# Reading a nanobody interface, one mutation at a time

The target is an Hpt domain-containing protein from Pseudomonadota, and the binder is a nanobody; each chain is numbered in order from its first residue.

Target sequence: MTREVIALFRTDAVLRLDAIGEAIRSDDAQALSWASHALVGAAGNVGAVAMQSVGMALETHAKTGVVPVNATQQLERLRGYWEKTRAVLDNWL

Starting nanobody, the first running best: QVQLVESGGGLVQAGGSLRLSCAASGLDINYYDVGWFRQAPGKEREFVAAILQFRYTKYADSVKGRFTISRDNSKNTQYLQMNSLKPEDTAVYYCAASGNFIRLVLGRADYWGQGTQVTVSS

Predicted starting complex, target first:
Amino acid sequence: MTREVIALFRTDAVLRLDAIGEAIRSDDAQALSWASHALVGAAGNVGAVAMQSVGMALETHAKTGVVPVNATQQLERLRGYWEKTRAVLDNWL
Amino acid sequence: QVQLVESGGGLVQAGGSLRLSCAASGLDINYYDVGWFRQAPGKEREFVAAILQFRYTKYADSVKGRFTISRDNSKNTQYLQMNSLKPEDTAVYYCAASGNFIRLVLGRADYWGQGTQVTVSS
């Protein structure tokens, strides 16, 4: 994995997490589905399996047309996994 | 079903400017990352610019300060403003869209346009 890919992922992940937060605050299931899908893709590029797993669950639920009642808790889990992933990736930079 | 159509290419003198447009149909670019690639004859297609929704832009070093990518979601269209053009910018320019920003930057986008020719004479 190149340093450029790691730097792109760090920027991408932060922006996708923010977009998930925005979708939850606006009760926008379509936006949540798209932002979660994008996070899953970003996490997959670097092998961040825990982030992928939570993002996939959010995406799947949001595709039914509702923002899950636990969406804020799931976002907090994603941010926690992000911090662990970022710490690992920082050793590569 | 999904279609990206480039326009705005042409012949221009070195130092001149062009604005490329890429109109999308069959997808809502509000939910995609978008970008531009170019391919000169006999060369591999290379990254030019990308924008992560409205949040972050990335440029190839060779075009930084001269090119600007933008988008207008109300028209479902992305743009590439090209200033201070050089003969080495001569290429077919392709627009691209992806739900995966890293794959977009690496030239593995989900959707591609057919391309528009840009020719910069000295």

Every structure and every outcome below is computed, not measured, so any predicted effect on binding could turn out to be wrong.

## CDR3 beside G41, N45 and D12

N100 sits in the binder's CDR3. What happens in the mutant N100D, where an acid of nearly the same size replaces the neutral amide?

Prediction: the mutant is far inferior by the score, and the running best stays as it is. In the running best, binder N100 hydrogen-bonds to the backbone of target G41 and to target N45. With D100 the model no longer settles on a placement it trusts, so no new contacts can be read. The likely reason is that a charged acid cannot replace the amide in this pair of hydrogen bonds.

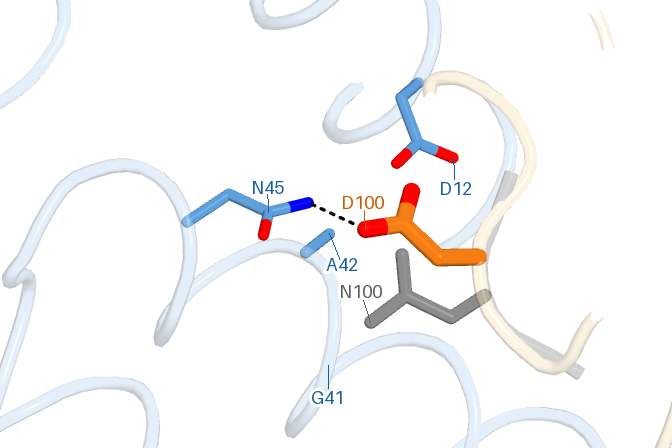
Close-up of N100D, with the old side chain in gray, the new one in orange and the target's D12, G41, A42 and N45 in blue. In every panel, a dashed line is a polar contact in that particular model; a bond that most other predictions lack is treated as absent in the text.

Next come two mutations together, Y56L in CDR2 and F101K in CDR3. Can the binder give up both aromatic rings, one for a leucine and one for a positive charge?

Prediction: the double mutant Y56L/F101K is far inferior by the score, and it is set aside. Binder Y56 lies against target T11 in the running best, while F101 only grazes target L8, D12 and R16. Neither new side chain has a reliable placement. Lysine near the like charge of R16 may be unwelcome, but the pair doesn't show which mutation does the harm.

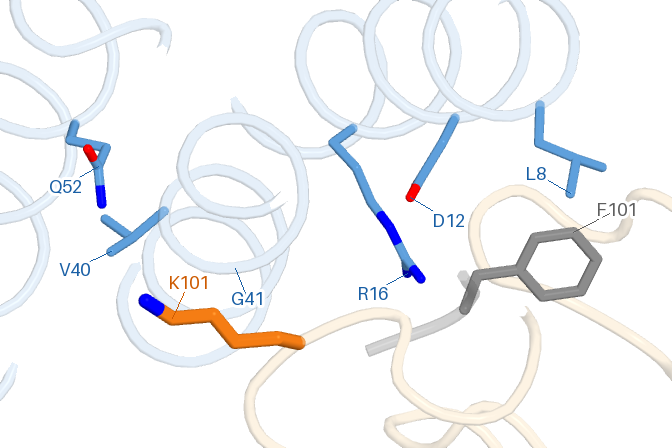
Close-up of F101K, with the mutant laid onto the earlier design's pose and the target's L8, D12, R16, V40, G41 and Q52 shown.

What if F101 keeps its ring and gains only a hydroxyl, as in F101Y?

Prediction: the modelled interface deteriorates, though less severely than in the two mutants before it, and F101 stays in the running best. Y101 does press on target T11 and D12, where F101 made only slight contact. But the whole pose shifts. Binder L52 loses target D12, Y56 loses T11 and K58 loses L8, while new contacts form at W34 and H37 through N30, Y31 and Q53. A plausible reading is that the larger, more polar ring gains its own contacts at its neighbors' expense.

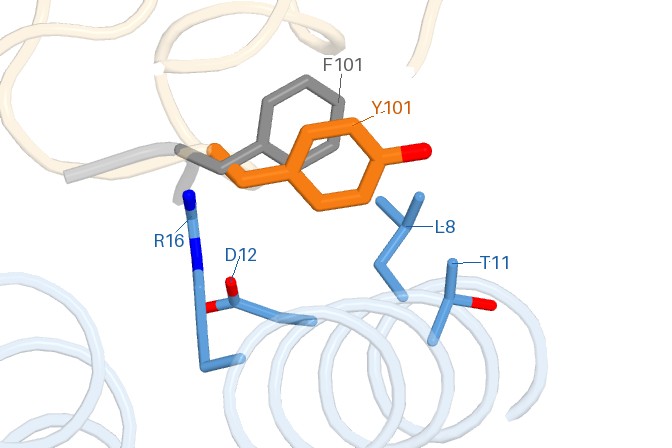
Close-up of F101Y, with the target's L8, T11, D12 and R16 shown.

## From CDR1 at W34 to CDR3 at L8

Y31 belongs to CDR1. Does the mutant Y31M, with a flexible, greasy chain in place of the ring, hold its position?

Prediction: Y31M is far inferior by the score, and the running best keeps its tyrosine. Binder Y31 rests on target Q30 and W34. Once methionine takes over, the predicted placement is no longer dependable. Methionine is hydrophobic, so the loss probably has more to do with the missing aromatic ring, a natural partner for tryptophan.

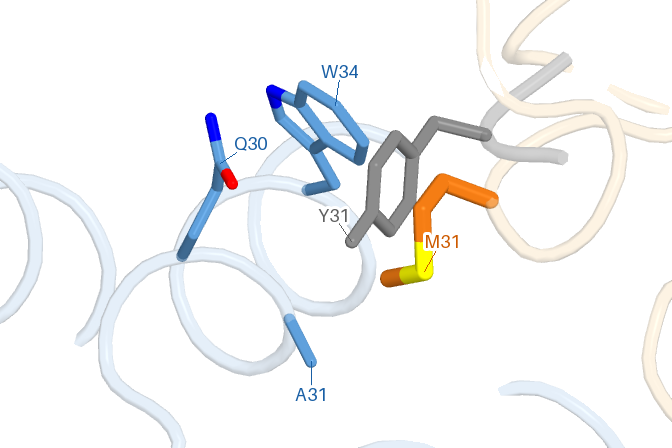
Close-up of Y31M, with the target's Q30, A31 and W34 shown.

Consider two mutations at once, L52N in CDR2 and I102T in CDR3. Can polar side chains stand in for both aliphatic ones?

Prediction: by the score, L52N/I102T is far inferior, so neither mutation is kept. In the running best, binder L52 covers target D12, L15 and R16, and I102 nestles among target V5, L8, F9 and N45. The mutant has no trustworthy pose. Both mutations put polar groups where greasy ones meet largely hydrophobic neighbors, which probably costs contact, but the blame can't be divided between them.

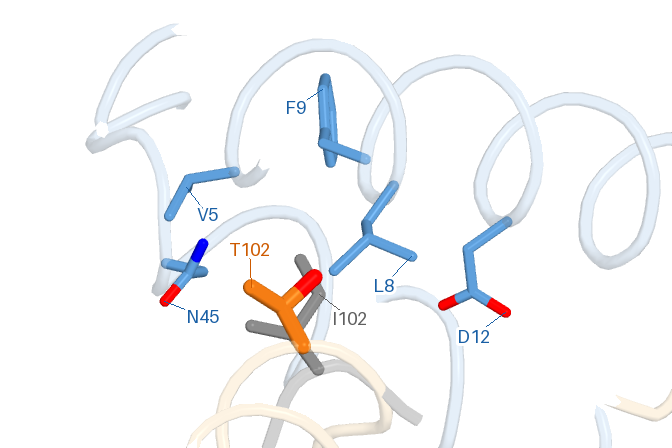
Close-up of I102T, with the target's V5, L8, F9, D12 and N45 shown.

I102 can also be tested alone. Does the much larger aromatic side chain of I102Y fit the same place?

Prediction: the modelled interface deteriorates plainly, and I102 stays. Y102 still touches target L8, F9 and N45 but loses V5. Elsewhere, binder L52 lets go of target D12, while N30 gains W34, Y31 gains H37 and Q53 hydrogen-bonds to the backbone of W34. These gains don't make up the difference. Tyrosine's bulk is the likely difficulty, since most of the local contacts survive.

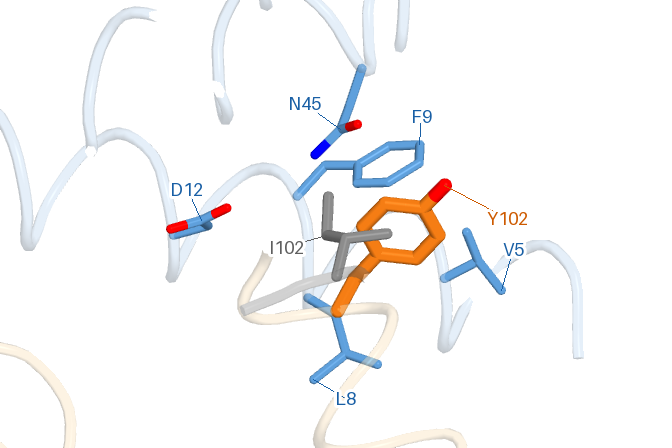
Close-up of I102Y, with the target's V5, L8, F9, D12 and N45 shown.

Back in CDR1, what does a small, polar side chain do in the mutant Y31N?

Prediction: Y31N is far inferior by the score, just as Y31M is, and Y31 remains in the running best. The contacts at stake are again those of the binder's tyrosine with target Q30 and W34, and again no firm pose replaces them. Asparagine and methionine differ greatly in polarity, yet both lack an aromatic ring, which fits the idea that the ring matters here.

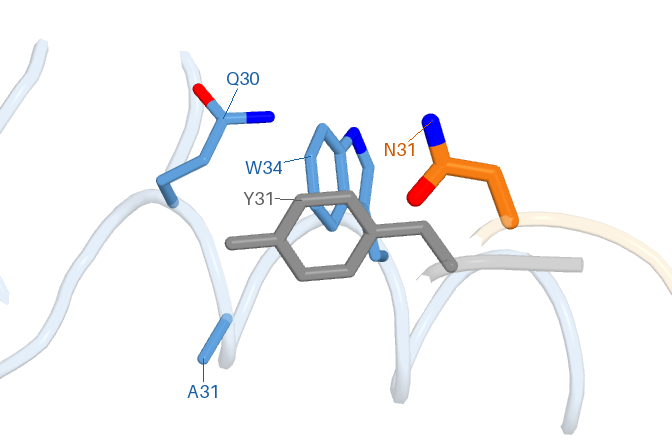
Close-up of Y31N, with the target's Q30, A31 and W34 shown.

## CDR2 along L15 and R16

L52 lies in CDR2. Would an acid serve there, in the mutant L52E?

Prediction: the mutant is far inferior by the score, and L52 is retained. Binder L52 sits against target D12, L15 and R16. An acid might seem to suit R16, yet the model finds no placement for E52 that it trusts. One reasonable inference is that a charged group is a poor substitute beside L15, and close to D12 it also meets a like charge.

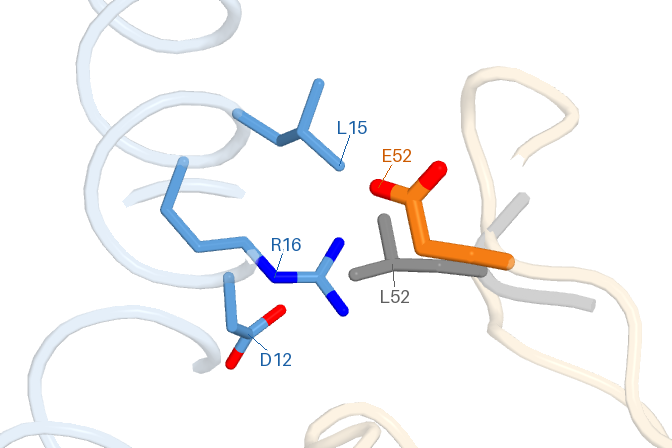
Close-up of L52E, with the target's D12, L15 and R16 shown.

Two more CDR2 mutations arrive together: R55G, which removes a whole side chain, and K58Y, which trades a positive charge for a ring. Do they leave the interface stronger or weaker?

Prediction: R55G/K58Y is roughly level with the running best by the score, so it isn't carried forward. R55 had rested on target L15 and formed a salt bridge with target E22; G55 has no lasting contact. Y58 keeps target L8 and adds T11. Around them, binder F54 gains target E22 and A23, Q53 trades its hydrogen bond with R16 for one to the backbone of A31, L52 loses D12 and Y56 loses T11. Gains and losses may roughly cancel, but the separate effects remain unknown.

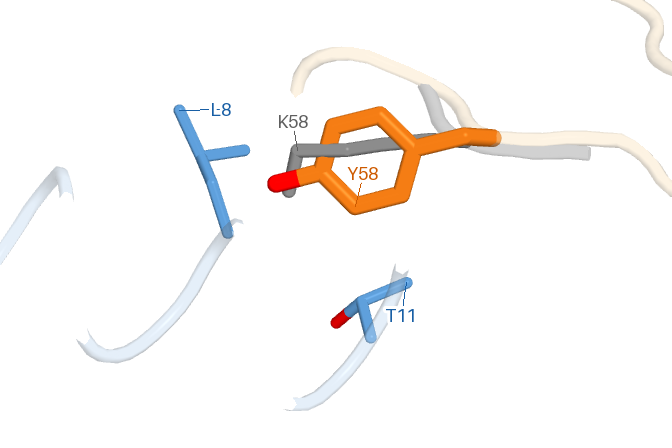
Close-up of K58Y, with the old binder laid onto the new pose and the target's L8 and T11 shown.

Can position 52 take a large aromatic side chain, as in L52Y?

Prediction: by the score, L52Y is far inferior, and the leucine stays. The contacts of binder L52 with target D12, L15 and R16 are replaced by nothing that can be read with confidence. Tyrosine is both bulkier and more polar than leucine, and its size is probably hard to accommodate here.

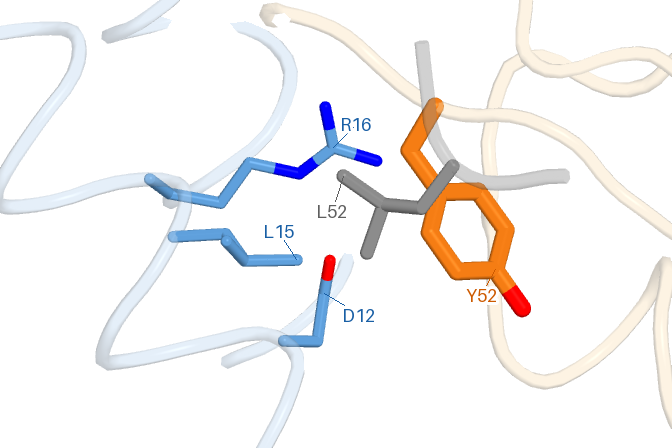
Close-up of L52Y, with the target's D12, L15 and R16 shown.

F54, also in CDR2, can be given a hydroxyl while keeping its ring. What does F54Y do?

Prediction: F54Y is superior by the score and becomes the new running best. Neither binder F54 nor its replacement Y54 has a steady contact with the target, and no contact changes elsewhere. The contacts therefore don't explain the improvement. Tyrosine is more polar than phenylalanine, which may suit a position that isn't buried against the target, but that is only a guess.

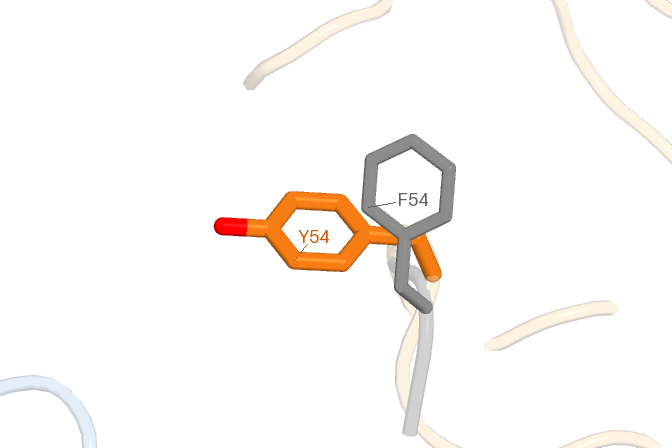
Close-up of F54Y, where no target residue is close enough to be drawn.

## CDR2 and CDR3 together, by L15 and A38

Starting from the design with Y54, two mutations are made: L52I in CDR2, a change of shape only, and G99Y in CDR3, which adds a large ring where there was no side chain. Is there room?

Prediction: L52I/G99Y is far inferior by the score, and the running best keeps L52 and G99. Binder L52 touches target D12, L15 and R16, while G99 barely reaches target A38. No reliable pose emerges for the pair. The bulk of Y99 is one suspect, but this mutant alone can't clear I52.

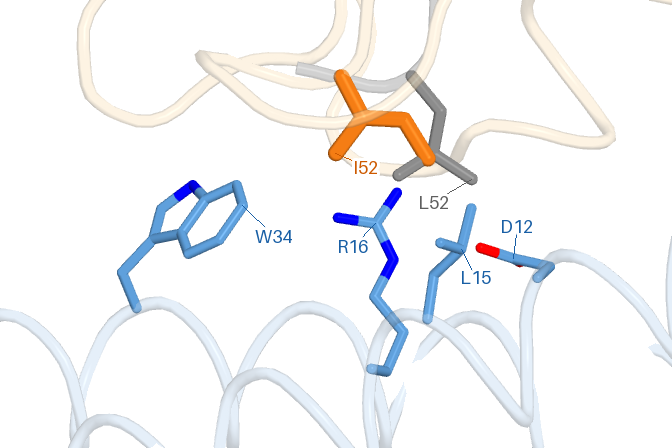
Close-up of L52I as made alongside G99Y, with the target's D12, L15, R16 and W34 shown.

Now keep L52I but pair it with G99D, placing a small acid at position 99 instead of the ring. Does that change the answer?

Prediction: the modelled interface improves, and L52I/G99D becomes the running best. I52 retains only target L15, but D99 hydrogen-bonds to target H37 and also touches W34. Binder F101 now rests firmly on target L8 and D12, while R55 loses L15 and I102 loses V5. An acid is a natural partner for histidine, which may help. Because I52 is common to both mutants, the comparison favors aspartate over tyrosine at position 99; it doesn't show what L52I does by itself.

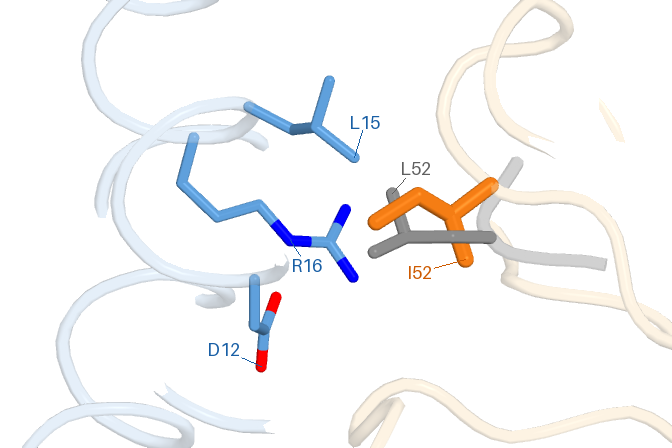
Close-up of L52I as made alongside G99D, with the target's D12, L15 and R16 shown.

Position 102 returns in this new setting. Does phenylalanine, aromatic but without tyrosine's hydroxyl, work in I102F?

Prediction: I102F is far inferior by the score, and I102 stays. In the current running best, binder I102 lies against target L8, F9 and N45. The model can't place F102 with confidence. Since tyrosine also does worse here, the extra size of an aromatic ring is a more likely problem than the hydroxyl.

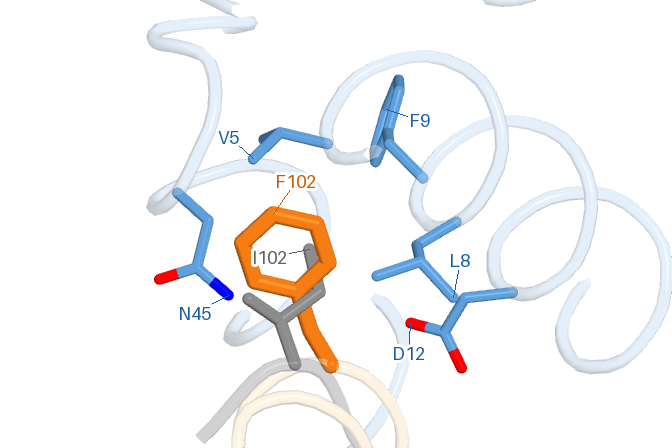
Close-up of I102F, with the target's V5, L8, F9, D12 and N45 shown.

## The outer contacts near L8 and V5

Two mutations are combined: I29S in CDR1, greasy to polar, and K58F in CDR2, charged to aromatic. How does the interface respond?

Prediction: I29S/K58F is superior by the score and is carried forward as the running best. Position 29 has no steady target contact before or after. K58 had touched target L8; F58 turns to T11 instead. Binder Y31 gains a hydrogen bond to target S33 and contact with H37 but gives up Q30, and N30 gains W34. Y56 loses T11, and D99 loses W34. An uncharged ring may suit position 58 better than lysine, but the two mutations can't be credited separately.

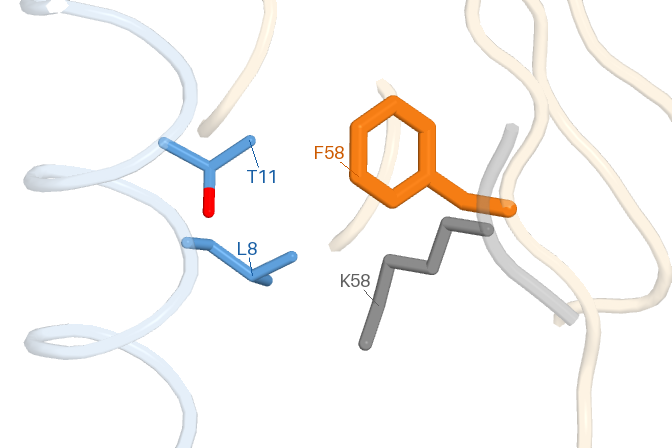
Close-up of K58F, with the target's L8 and T11 shown.

L106 stands near the end of CDR3. Would the larger ring of L106Y be a useful addition?

Prediction: L106Y is far inferior by the score, and L106 is kept. Here the contacts point the other way: binder L106 barely meets target V5, whereas Y106 presses on both V5 and L8. The listed contacts don't explain the drop. It is a useful reminder that more contact at one residue needn't mean a better predicted interface.

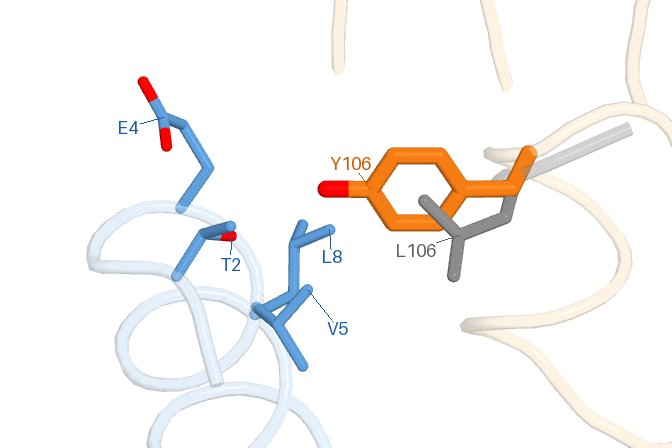
Close-up of L106Y, with the target's T2, E4, V5 and L8 shown.

## CDR1 between R16 and W34

D33 is an acid in CDR1. What does lengthening it by one carbon do, in the mutant D33E?

Prediction: the modelled interface improves, and E33 enters the running best. Binder D33 makes a salt bridge with target R16, and E33 makes the same one. The charge pairing is unchanged, so the contact list alone doesn't account for the gain. The longer side chain may simply reach the arginine more comfortably.

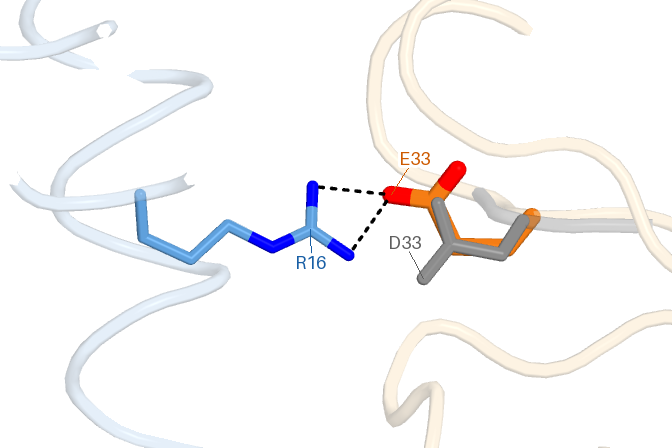
Close-up of D33E, with the target's R16 shown.

Finally for these loops, Y31H in CDR1 is combined with F101Y in CDR3. Can a smaller ring at 31 and a more polar one at 101 work together?

Prediction: Y31H/F101Y is far inferior by the score, and the running best stands. H31 only brushes target W34, losing the hydrogen bond to S33 and the contact with H37. Y101 keeps target L8 and D12 and adds T11. Binder E33 and Q53 gain contact with W34, and Q53 also reaches A19, but N30 loses W34, I52 loses R16 and D99 loses its hydrogen bond to H37. Histidine's smaller ring may cover less of this surface, though the two mutations can't be separated.

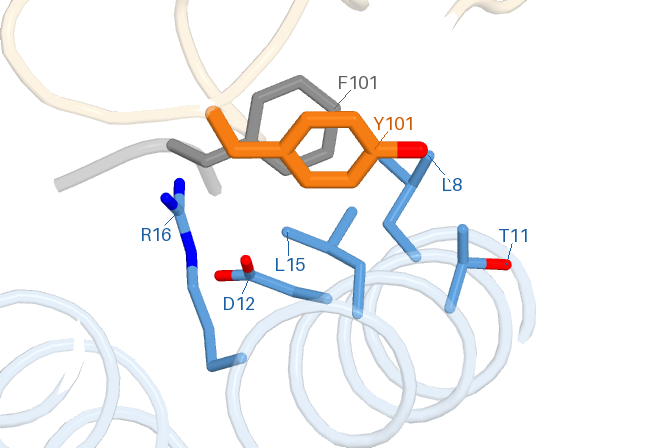
Close-up of F101Y as made alongside Y31H, with the target's L8, T11, D12, L15 and R16 shown.

## The complete interface

The overall best is the design that carries I29S, D33E, L52I, F54Y, K58F and G99D. It is far superior to the starting nanobody by the score, and the model is confident in its placement.

Final nanobody: QVQLVESGGGLVQAGGSLRLSCAASGLDSNYYEVGWFRQAPGKEREFVAAIIQYRYTFYADSVKGRFTISRDNSKNTQYLQMNSLKPEDTAVYYCAASDNFIRLVLGRADYWGQGTQVTVSS

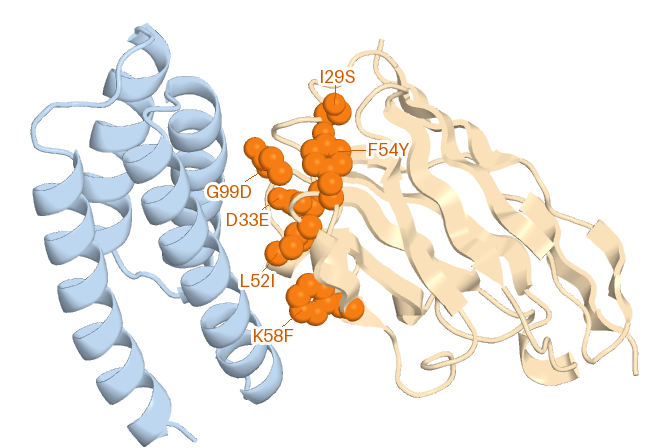
The whole final complex, with the target in pale blue, the binder in pale orange and the side chains that differ from the start as orange spheres.

## What this target wants from a binder

The predictions favor a binder that combines a few exact polar contacts with well-sized hydrophobic ones. At position 100, keep the asparagine, which hydrogen-bonds to target N45 and the backbone of G41; even the closely similar aspartate fails. At 33, keep an acid for target R16, with glutamate preferred to aspartate. At 99, a small acid facing H37 looks better than a tyrosine, at least alongside I52.

Position 31 calls for tyrosine against W34, S33 and H37. Methionine and asparagine both do badly alone, and histidine does badly in a pair. Position 102 wants isoleucine against L8, F9 and N45: both larger rings lose ground, and threonine fails in a pair. Position 52 needs an aliphatic side chain near L15. Glutamate and tyrosine fail there, while isoleucine is acceptable in the right company, its own effect still unknown.

At 101, phenylalanine against L8 and D12 is the safer choice, since tyrosine is inferior alone and lysine fails in a pair. At 58, phenylalanine touching T11 appears in the best design, but its share of the credit is unsettled. Leave L106 near E4 alone, because a tyrosine there hurts despite touching more of the target. Tyrosine at 54 helps for reasons the contacts don't reveal.

Above all, avoid bulk at 52 and 102, avoid charge at 52 and 100, and don't judge a mutation only by the number of neighbors it touches.